# Side-chain replacements in a minibinder against a head decoration protein

The binder covers a patch of the head decoration protein from Eubacteriales where strands present mostly hydrophobic side chains, bordered by loops, a stretch of helix and acidic residues. It is a 78-residue minibinder that meets this surface with its second and third helices.

Target sequence: MYAKTVNYDNTPEFLAAEHHVCFSATAVNTGVTADSNGKKWVIAGSLIDANGKVVTVTESSGNYTPSATPVGIAFHTVDVTEGPQPISLMVEGYVIAERLQGANVAGYVASAAFKTALPEIKLR

Starting binder: LEDIFRAYQRWAREVAGLPAVKRRPLQALLWLFRNMFDAVRAQGEATPAEVHMMRMMLRFIRRLYERVVERLEREHHQ

Predicted complex (target, then binder):
């Protein structure tokens, strides 16, 4: 049995322009719900905190509250079923807010709080 | 790695002196950097790519810090 590495020369759907800066980090499976096959995924376009956890956003009366300060956006979908895995986090670039992953994320990234957290992420 | 760690320590100290709202995002990035640095150090010799990435992260953090300070100075003079 051999594992096939699939190399996608694909621009993530949330990118609005070619320019971007990514840093290497570790993504974790904390809080990630397994799919029907028992696999846990960090989906491209998810907000990620400094500990490698997916950031969730709650909304109340037009106010968006992240579960933690985001440090970047997952550039690829990564299988984290077995625990921590390498990931690229985008920290600078242009995004389409509605294509980012997660409930309320589009509203949060339009907010002043997000611009303070990741000032080099621009909306298009 | 010794010069990179000293640079990290400098920026951690500089960032700690910022007001809380401005400080938190930069501290999160410094935490991300420190996790990467500790992982690289634990594996022994850092590769040239790892060294380059750590330097890029610190330059990014420095740039953001300098923009925060510049904004605070304008607000003080206004």
């Amino acid at each position: 049995m051999y594992a096939k590495t699939v190399n996608y020369d694909n621009t993530p759907e949330f990118l609005a322009a070619e320019h971007h800066v990514c840093f290497s980090a570790t993504a974790v499976n904390t809080g990630v719900t397994a799919d029907s096959n028992g696999k846990k995924w960090v989906i491209a376009g998810s907000l990620i905190d400094a500990n490698g956890k997916v950031v969730t956003v709650t909304e109340s009366s037009g106010n968006y509250t992240p579960s933690a300060t985001p440090v970047g956006i997952a550039f690829h979908t990564v299988d984290v079923t077995e625990g921590p895995q390498p990931i690229s986090l985008m920290v600078e670039g242009y995004v389409i807010a509605e294509r980012l992953q997660g409930a309320n994320v589009a509203g949060y990234v339009a907010s002043a709080a997000f611009k303070t957290a990741l000032p080099e992420i621009k909306l298009r | 790695l010794e010069d990179i760690f000293r640079a990290y320590q400098r920026w951690a100290r500089e960032v700690a002196g910022l007001p809380a709202v401005k400080r938190r995002p930069l501290q999160a990035l410094l935490w991300l950097f420190r996790n990467m640095f500790d992982a690289v150090r634990a594996q022994g010799e850092a590769t040239p790519a790892e060294v380059h990435m750590m330097r890029m992260m610190l330059r990014f953090i420095r740039r953001l810090y300098e923009r925060v300070v510049e904004r605070l100075e304008r607000e003080h003079h206004q």

All structures and binding effects described here are computed predictions, not measurements.

At the start, binder helix 2 lays Pro25, Ala28, Leu29, Trp31 and Leu32 against the target. Helix 3 gathers Met53, Met57 and Phe60 around target Phe23, while Arg63, Leu64 and Arg67 face the acidic edge formed by target Glu92 and Glu120.

Each step alters the reference, meaning the best design so far, and is judged against it. Residues belong to the binder unless marked as the target's.

## Step 1: Methionine in place of Arg63, leucine in place of Arg67

Does this pair of replacements enhance binding?

Result: No, predicted binding falls sharply, and the starting design remains the reference. Arg63 and Arg67 form salt bridges with target Glu92 and Glu120, respectively. Uncharged side chains cannot do this, which may be why the variant has no reliable placement on the target.

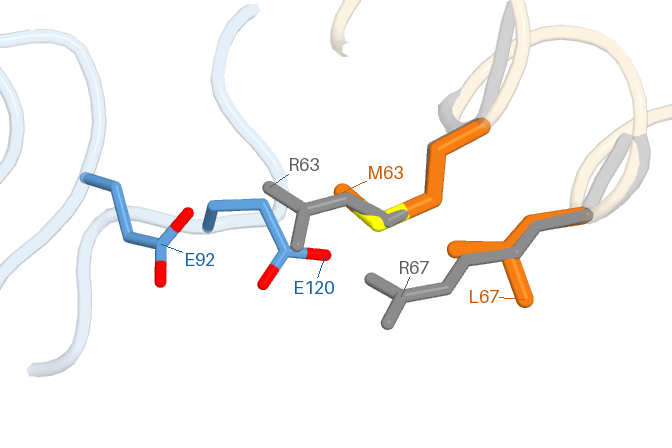
Met63 and Leu67 overlaid on the reference pose near target Glu92 and Glu120, with old side chains gray, new ones orange and target residues blue. Here and below, any dashes link polar atoms that lie close in one sampled model; the text goes by what most predictions agree on, which may be fewer bonds.

## Step 2: Glutamate in place of Met53

Is the Glu53 version a better binder than the reference?

Result: Yes, it is predicted to bind better. Methionine packs only against target Phe23. Glutamate keeps that contact, reaches target Ser24 and hydrogen-bonds to its side chain and backbone, probably helping to anchor helix 3 to the strand. Arg63 also gains a salt bridge to target Glu120. Glu53 is carried forward.

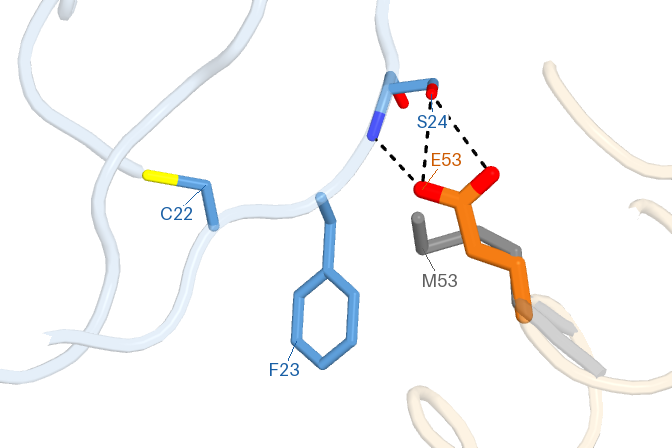
Glutamate in place of Met53, with target Cys22, Phe23 and Ser24.

## Step 3: Valine in place of Met57

Does Val57 push affinity up or down?

Result: Far down, by prediction, so Met57 stays. Methionine rests on target Phe23, whereas the variant yields no trustworthy complex. Valine is shorter and branches near the backbone, so it may suit both the packing and the helix less well.

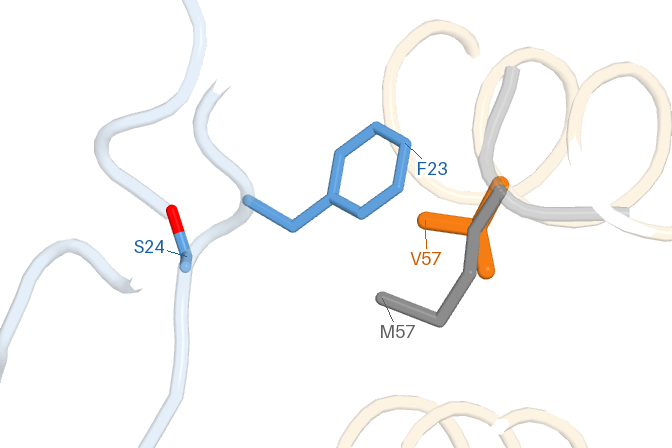
Valine in place of Met57, with target Phe23 and Ser24.

## Step 4: Tryptophan in place of Glu53

Does the Trp53 variant enhance binding?

Result: No, it greatly reduces predicted binding, and Glu53 stays. No dependable bound arrangement emerges. Tryptophan cannot accept hydrogen bonds from target Ser24 as glutamate can, and its bulk may be hard to fit beside target Phe23.

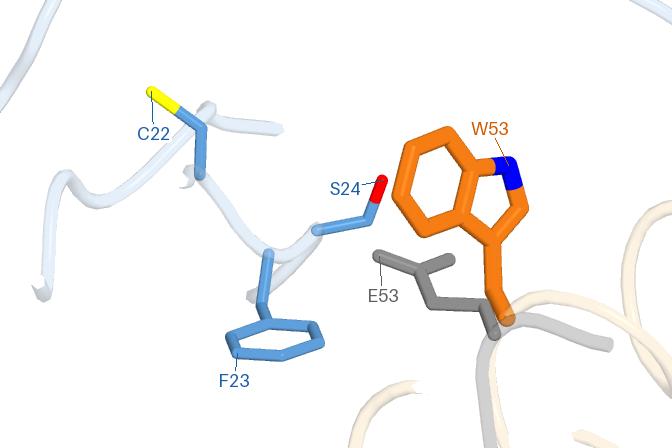
Tryptophan in place of Glu53, with target Cys22, Phe23 and Ser24.

## Step 5: Tryptophan in place of Leu32

Does the Trp32 version bind better than the reference?

Result: Yes, it is the better binder in the prediction. Leucine touches only target Val71. Tryptophan spreads across target Phe23, Ser24, Ala25, Ala50, Val71, Leu89 and Val91, and hydrogen-bonds to the backbone of target Ser24. Its broad ring appears to fill a hydrophobic site that leucine leaves mostly uncovered. Elsewhere, Met56 now meets target Phe23, and Arg63 loses its bridge to target Glu120. Trp32 is carried forward.

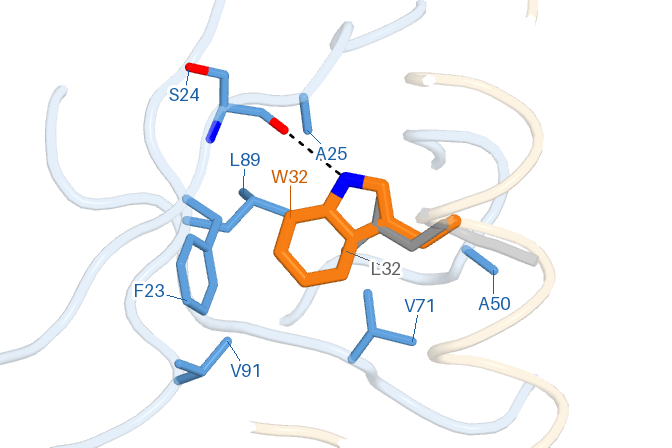
Tryptophan in place of Leu32, with target Phe23, Ser24, Ala25, Ala50, Val71, Leu89 and Val91.

## Step 6: Serine in place of Trp32, leucine in place of Glu53

Which way do Ser32 and Leu53 move affinity?

Result: Steeply down, as computed, and neither is kept. The variant cannot be placed with confidence. Serine is too small to cover tryptophan's site, and leucine cannot make glutamate's hydrogen bonds to target Ser24, so both may contribute.

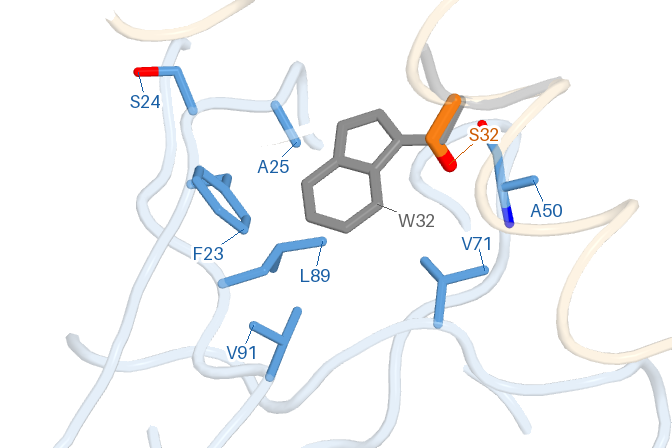
Serine in place of Trp32, overlaid on the reference pose near target Phe23, Ser24, Val71 and their neighbours.

## Step 7: Proline in place of Leu29, serine in place of Glu53

Do Pro29 and Ser53 enhance binding?

Result: No, modelled binding is far weaker, and the reference stands. Leu29 normally lies on target Val71 and Glu53 bonds to target Ser24, but the variant's contacts are uncertain. Proline may distort helix 2, and serine may be too short to reach the strand.

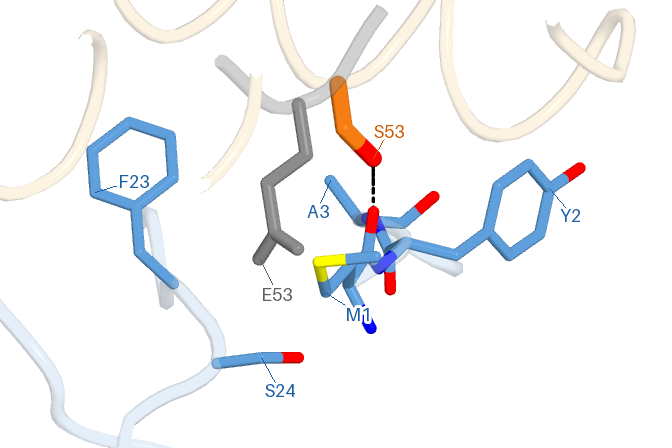
Serine in place of Glu53, with target Met1, Tyr2, Ala3, Phe23 and Ser24.

## Step 8: Glutamate in place of Leu64

Is the Glu64 version a better binder than the reference?

Result: No, they are predicted to be about on par, so Leu64 stays. Leucine contacts target Pro119 and Glu120. Glutamate keeps only the latter contact and brings like charges close together. These changes look unfavorable, so the contacts do not explain the tolerance.

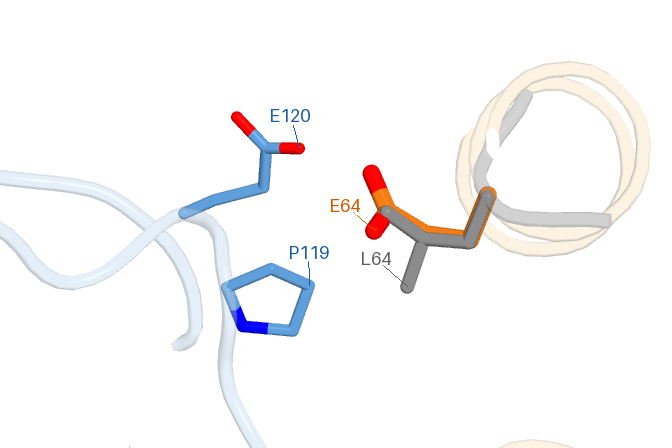
Glutamate in place of Leu64, with target Pro119 and Glu120.

## Step 9: Histidine in place of Arg67

Does His67 push affinity up or down?

Result: Down, by a large predicted margin, and Arg67 stays. Arginine pairs with target Glu120, while the variant finds no convincing position. Histidine is shorter and mostly uncharged at neutral pH, which suggests that this site needs reach, positive charge or both.

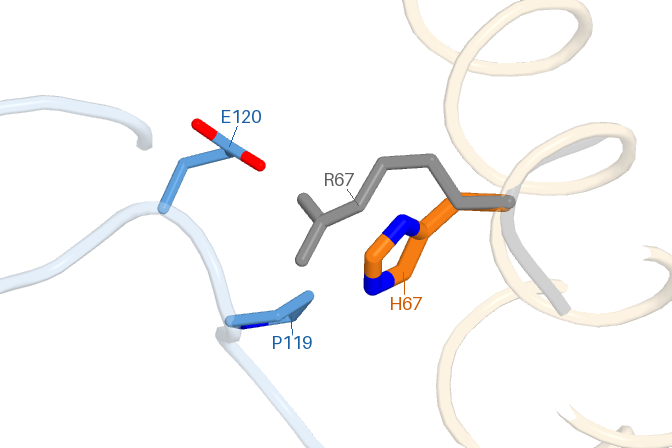
Histidine in place of Arg67, overlaid on the reference pose near target Pro119 and Glu120.

## Step 10: Phenylalanine in place of Met36

Does the Phe36 variant enhance binding?

Result: No, computed binding drops heavily, so Met36 stays. Methionine only grazes target Ser24. Phenylalanine presses against it, but Trp32 loses its packing with target Ser24, Ala25 and Val91. The added ring seems to crowd tryptophan out of part of its site.

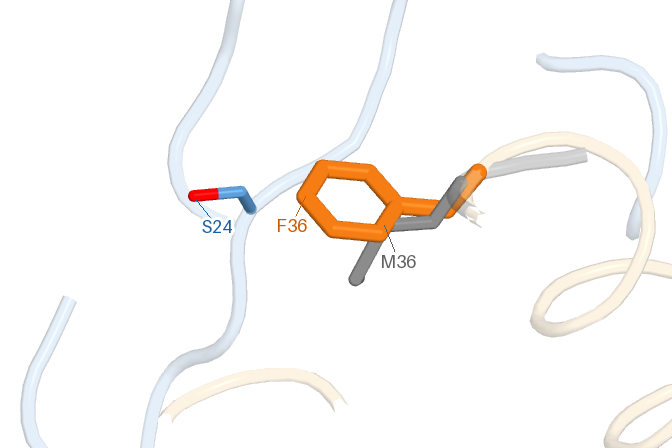
Phenylalanine in place of Met36, with target Ser24.

## Step 11: Leucine in place of Phe60, lysine in place of Arg63

Is the version with Leu60 and Lys63 a better binder?

Result: No, it is predicted to be far poorer and is set aside. Phe60 spans target Phe23, Val91 and Glu120, of which leucine retains only Val91. Lysine bridges to target Glu120, where arginine pairs with target Glu92. Trp32 also loses its packing against target Ser24, although Glu53 gains contact with target Phe23. Chemically mild replacements can thus rearrange an interface, though their separate shares are unknown.

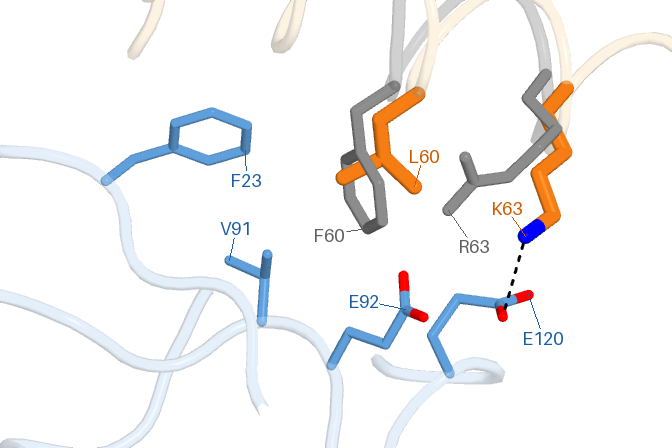
Leucine in place of Phe60 and lysine in place of Arg63, with target Phe23, Val91, Glu92 and Glu120.

## Step 12: Methionine in place of Arg63

Does Met63 alone raise or lower affinity?

Result: It greatly lowers predicted affinity, and Arg63 stays. The salt bridge to target Glu92 disappears, methionine finds no lasting contact, and Leu64 slips off target Pro119. The charge pair probably helps hold this part of helix 3 down.

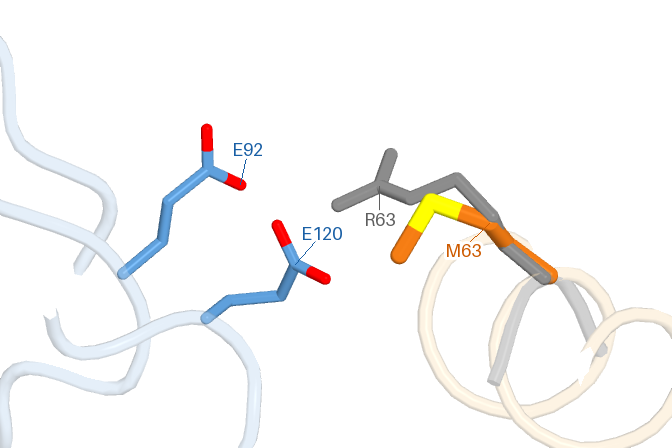
Methionine in place of Arg63, with target Glu92 and Glu120.

## Step 13: Isoleucine in place of Arg24

Does the Ile24 variant enhance binding?

Result: Yes, it enhances predicted binding. Arginine has no consistent partner on the target, and isoleucine merely brushes target Thr69. Farther away, Glu53 picks up packing with target Phe23. These small changes do not clearly explain the gain. Ile24 is carried forward.

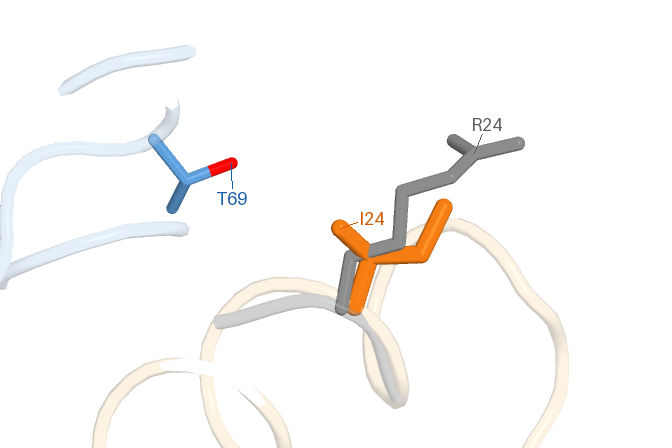
Isoleucine in place of Arg24, with target Thr69.

## Step 14: Serine in place of Pro25

Is the Ser25 version a better binder than the reference?

Result: No, it is expected to bind much more weakly, so Pro25 stays. Proline sits against target Thr116 and Ala117, while serine keeps only the alanine contact. The rigid, nonpolar ring probably fits this target helix better than a small polar side chain.

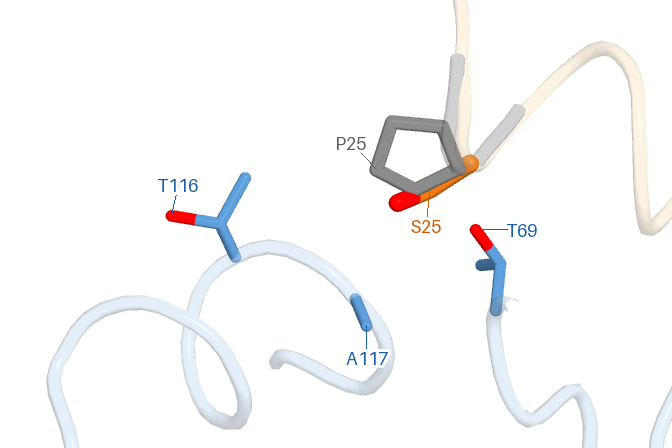
Serine in place of Pro25, with target Thr69, Thr116 and Ala117.

## Step 15: Histidine in place of Glu53, valine in place of Met57

Do His53 and Val57 push affinity up or down?

Result: Down, in the prediction, and neither is kept. Histidine preserves glutamate's packing and its hydrogen bond to the backbone of target Ser24, but not the bond to that side chain. Valine, like methionine, touches target Phe23. However, Trp32 loses its hydrogen bond and its contact with target Val91, and Met56 leaves target Phe23. Part of the cost may therefore lie in these neighbouring contacts.

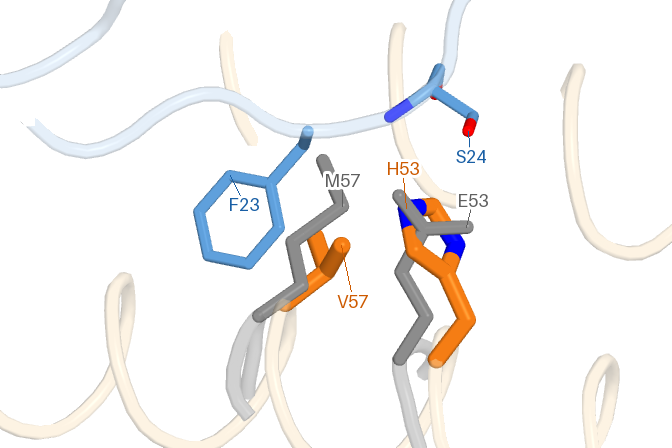
Histidine in place of Glu53 and valine in place of Met57, with target Phe23 and Ser24.

## Step 16: Leucine in place of Trp32

Does the Leu32 variant enhance binding?

Result: No, it sharply reduces modelled binding, and Trp32 stays. Leucine reaches only target Ala50 and Val71, giving up the wider packing and the hydrogen bond to target Ser24. As in step 5, the large ring appears to fit this site better.

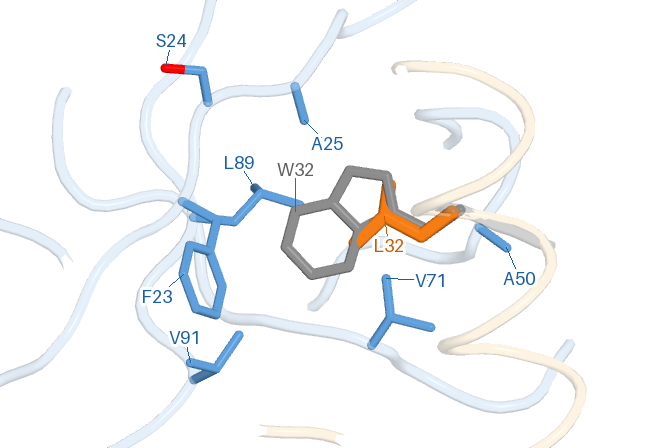
Leucine in place of Trp32, with target Phe23, Ser24, Ala25, Ala50, Val71, Leu89 and Val91.

## Step 17: Aspartate in place of Lys22, glutamine in place of Trp31

Is the version with Asp22 and Gln31 a better binder?

Result: Yes, it is predicted to bind better. Position 22 only skims target Thr116, before and after. Glutamine keeps tryptophan's contact with target Ala50 but loses its hydrogen bond to target Asn51, while Met36 settles against target Ser24. The contacts offer no clear explanation, and neither replacement can take the credit alone. Both are carried forward.

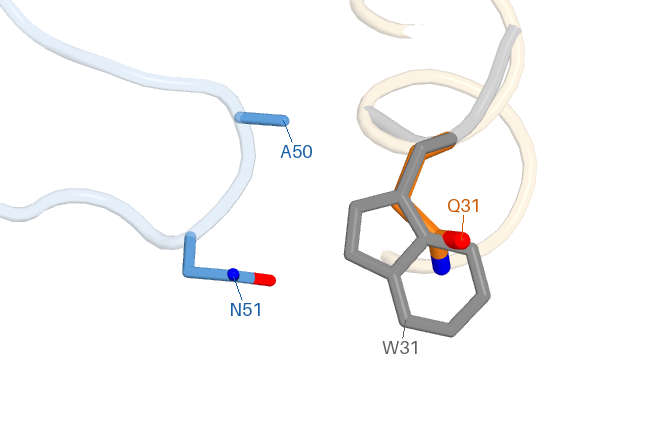
Glutamine in place of Trp31, with target Ala50 and Asn51.

## Step 18: Serine in place of Met36, tyrosine in place of Arg67

Which way do Ser36 and Tyr67 move affinity?

Result: Far down, as computed, so the reference stands. No reliable complex is obtained. Serine may be too small to replace methionine against target Ser24, and tyrosine cannot reproduce the salt bridge to target Glu120.

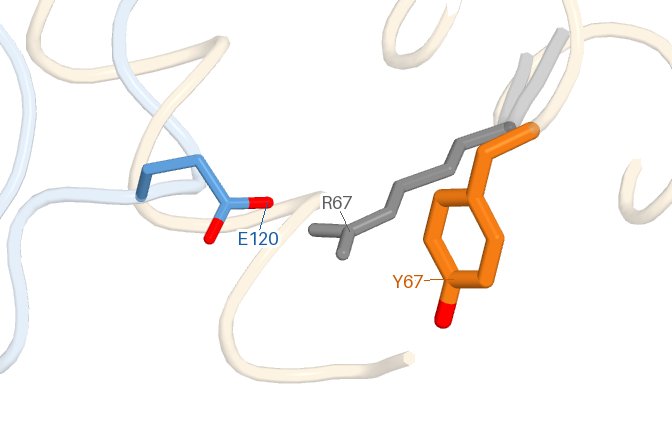
Tyrosine in place of Arg67, overlaid on the reference pose near target Glu120.

## Step 19: Valine in place of Arg59, tyrosine in place of Arg67

Do Val59 and Tyr67 enhance binding?

Result: No, predicted binding is much weaker, and neither is kept. The variant's placement is again uncertain. Arg59 has no stable target contact, so losing the bridge from Arg67 to target Glu120 is a plausible cause, consistent with step 9. Valine could also weaken the helix.

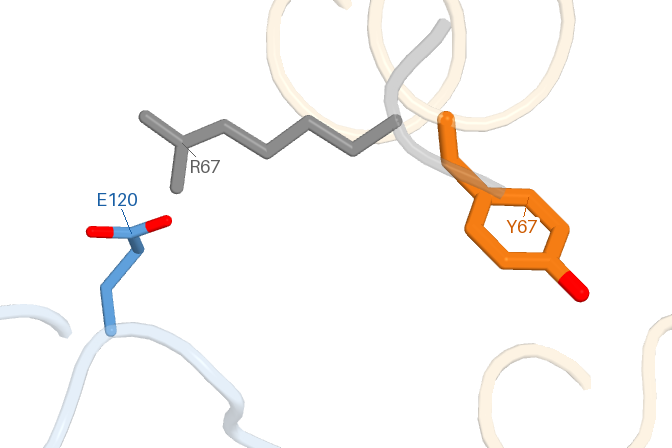
Tyrosine in place of Arg67, superimposed on the reference pose beside target Glu120.

## The best design

The design from step 17 ranks highest. It carries Asp22, Ile24, Gln31, Trp32 and Glu53, has a confidently modelled interface, and is predicted to bind far better than the start.

Final binder: LEDIFRAYQRWAREVAGLPAVDRIPLQALLQWFRNMFDAVRAQGEATPAEVHEMRMMLRFIRRLYERVVERLEREHHQ

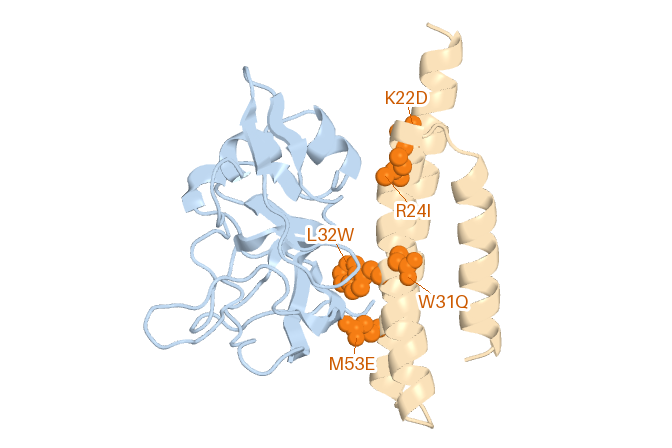
The final complex, with the target pale blue, the binder pale orange and side chains that differ from the start as orange spheres.

## What this target wants from a binder

At the centre, the predictions favor tryptophan at position 32, covering the hydrophobic strands, and glutamate at 53, with both hydrogen-bonding to target Ser24. Met56, Met57 and Phe60 supply nonpolar packing around target Phe23.

At the edges, they favor proline at 25 against the target helix, and arginines at 63 and 67 to pair with target Glu92 and Glu120. Ile24 and the combination of Asp22 with Gln31 are also preferred, for less evident reasons, and position 64 tolerates glutamate.

The predictions argue against removing either arginine's charge, shrinking the side chain at 32 or 57, or placing a bulky ring at 36 or 53. Extra size appears useful where the target has room for it, and costly where it disturbs a neighbour's packing or removes a hydrogen bond.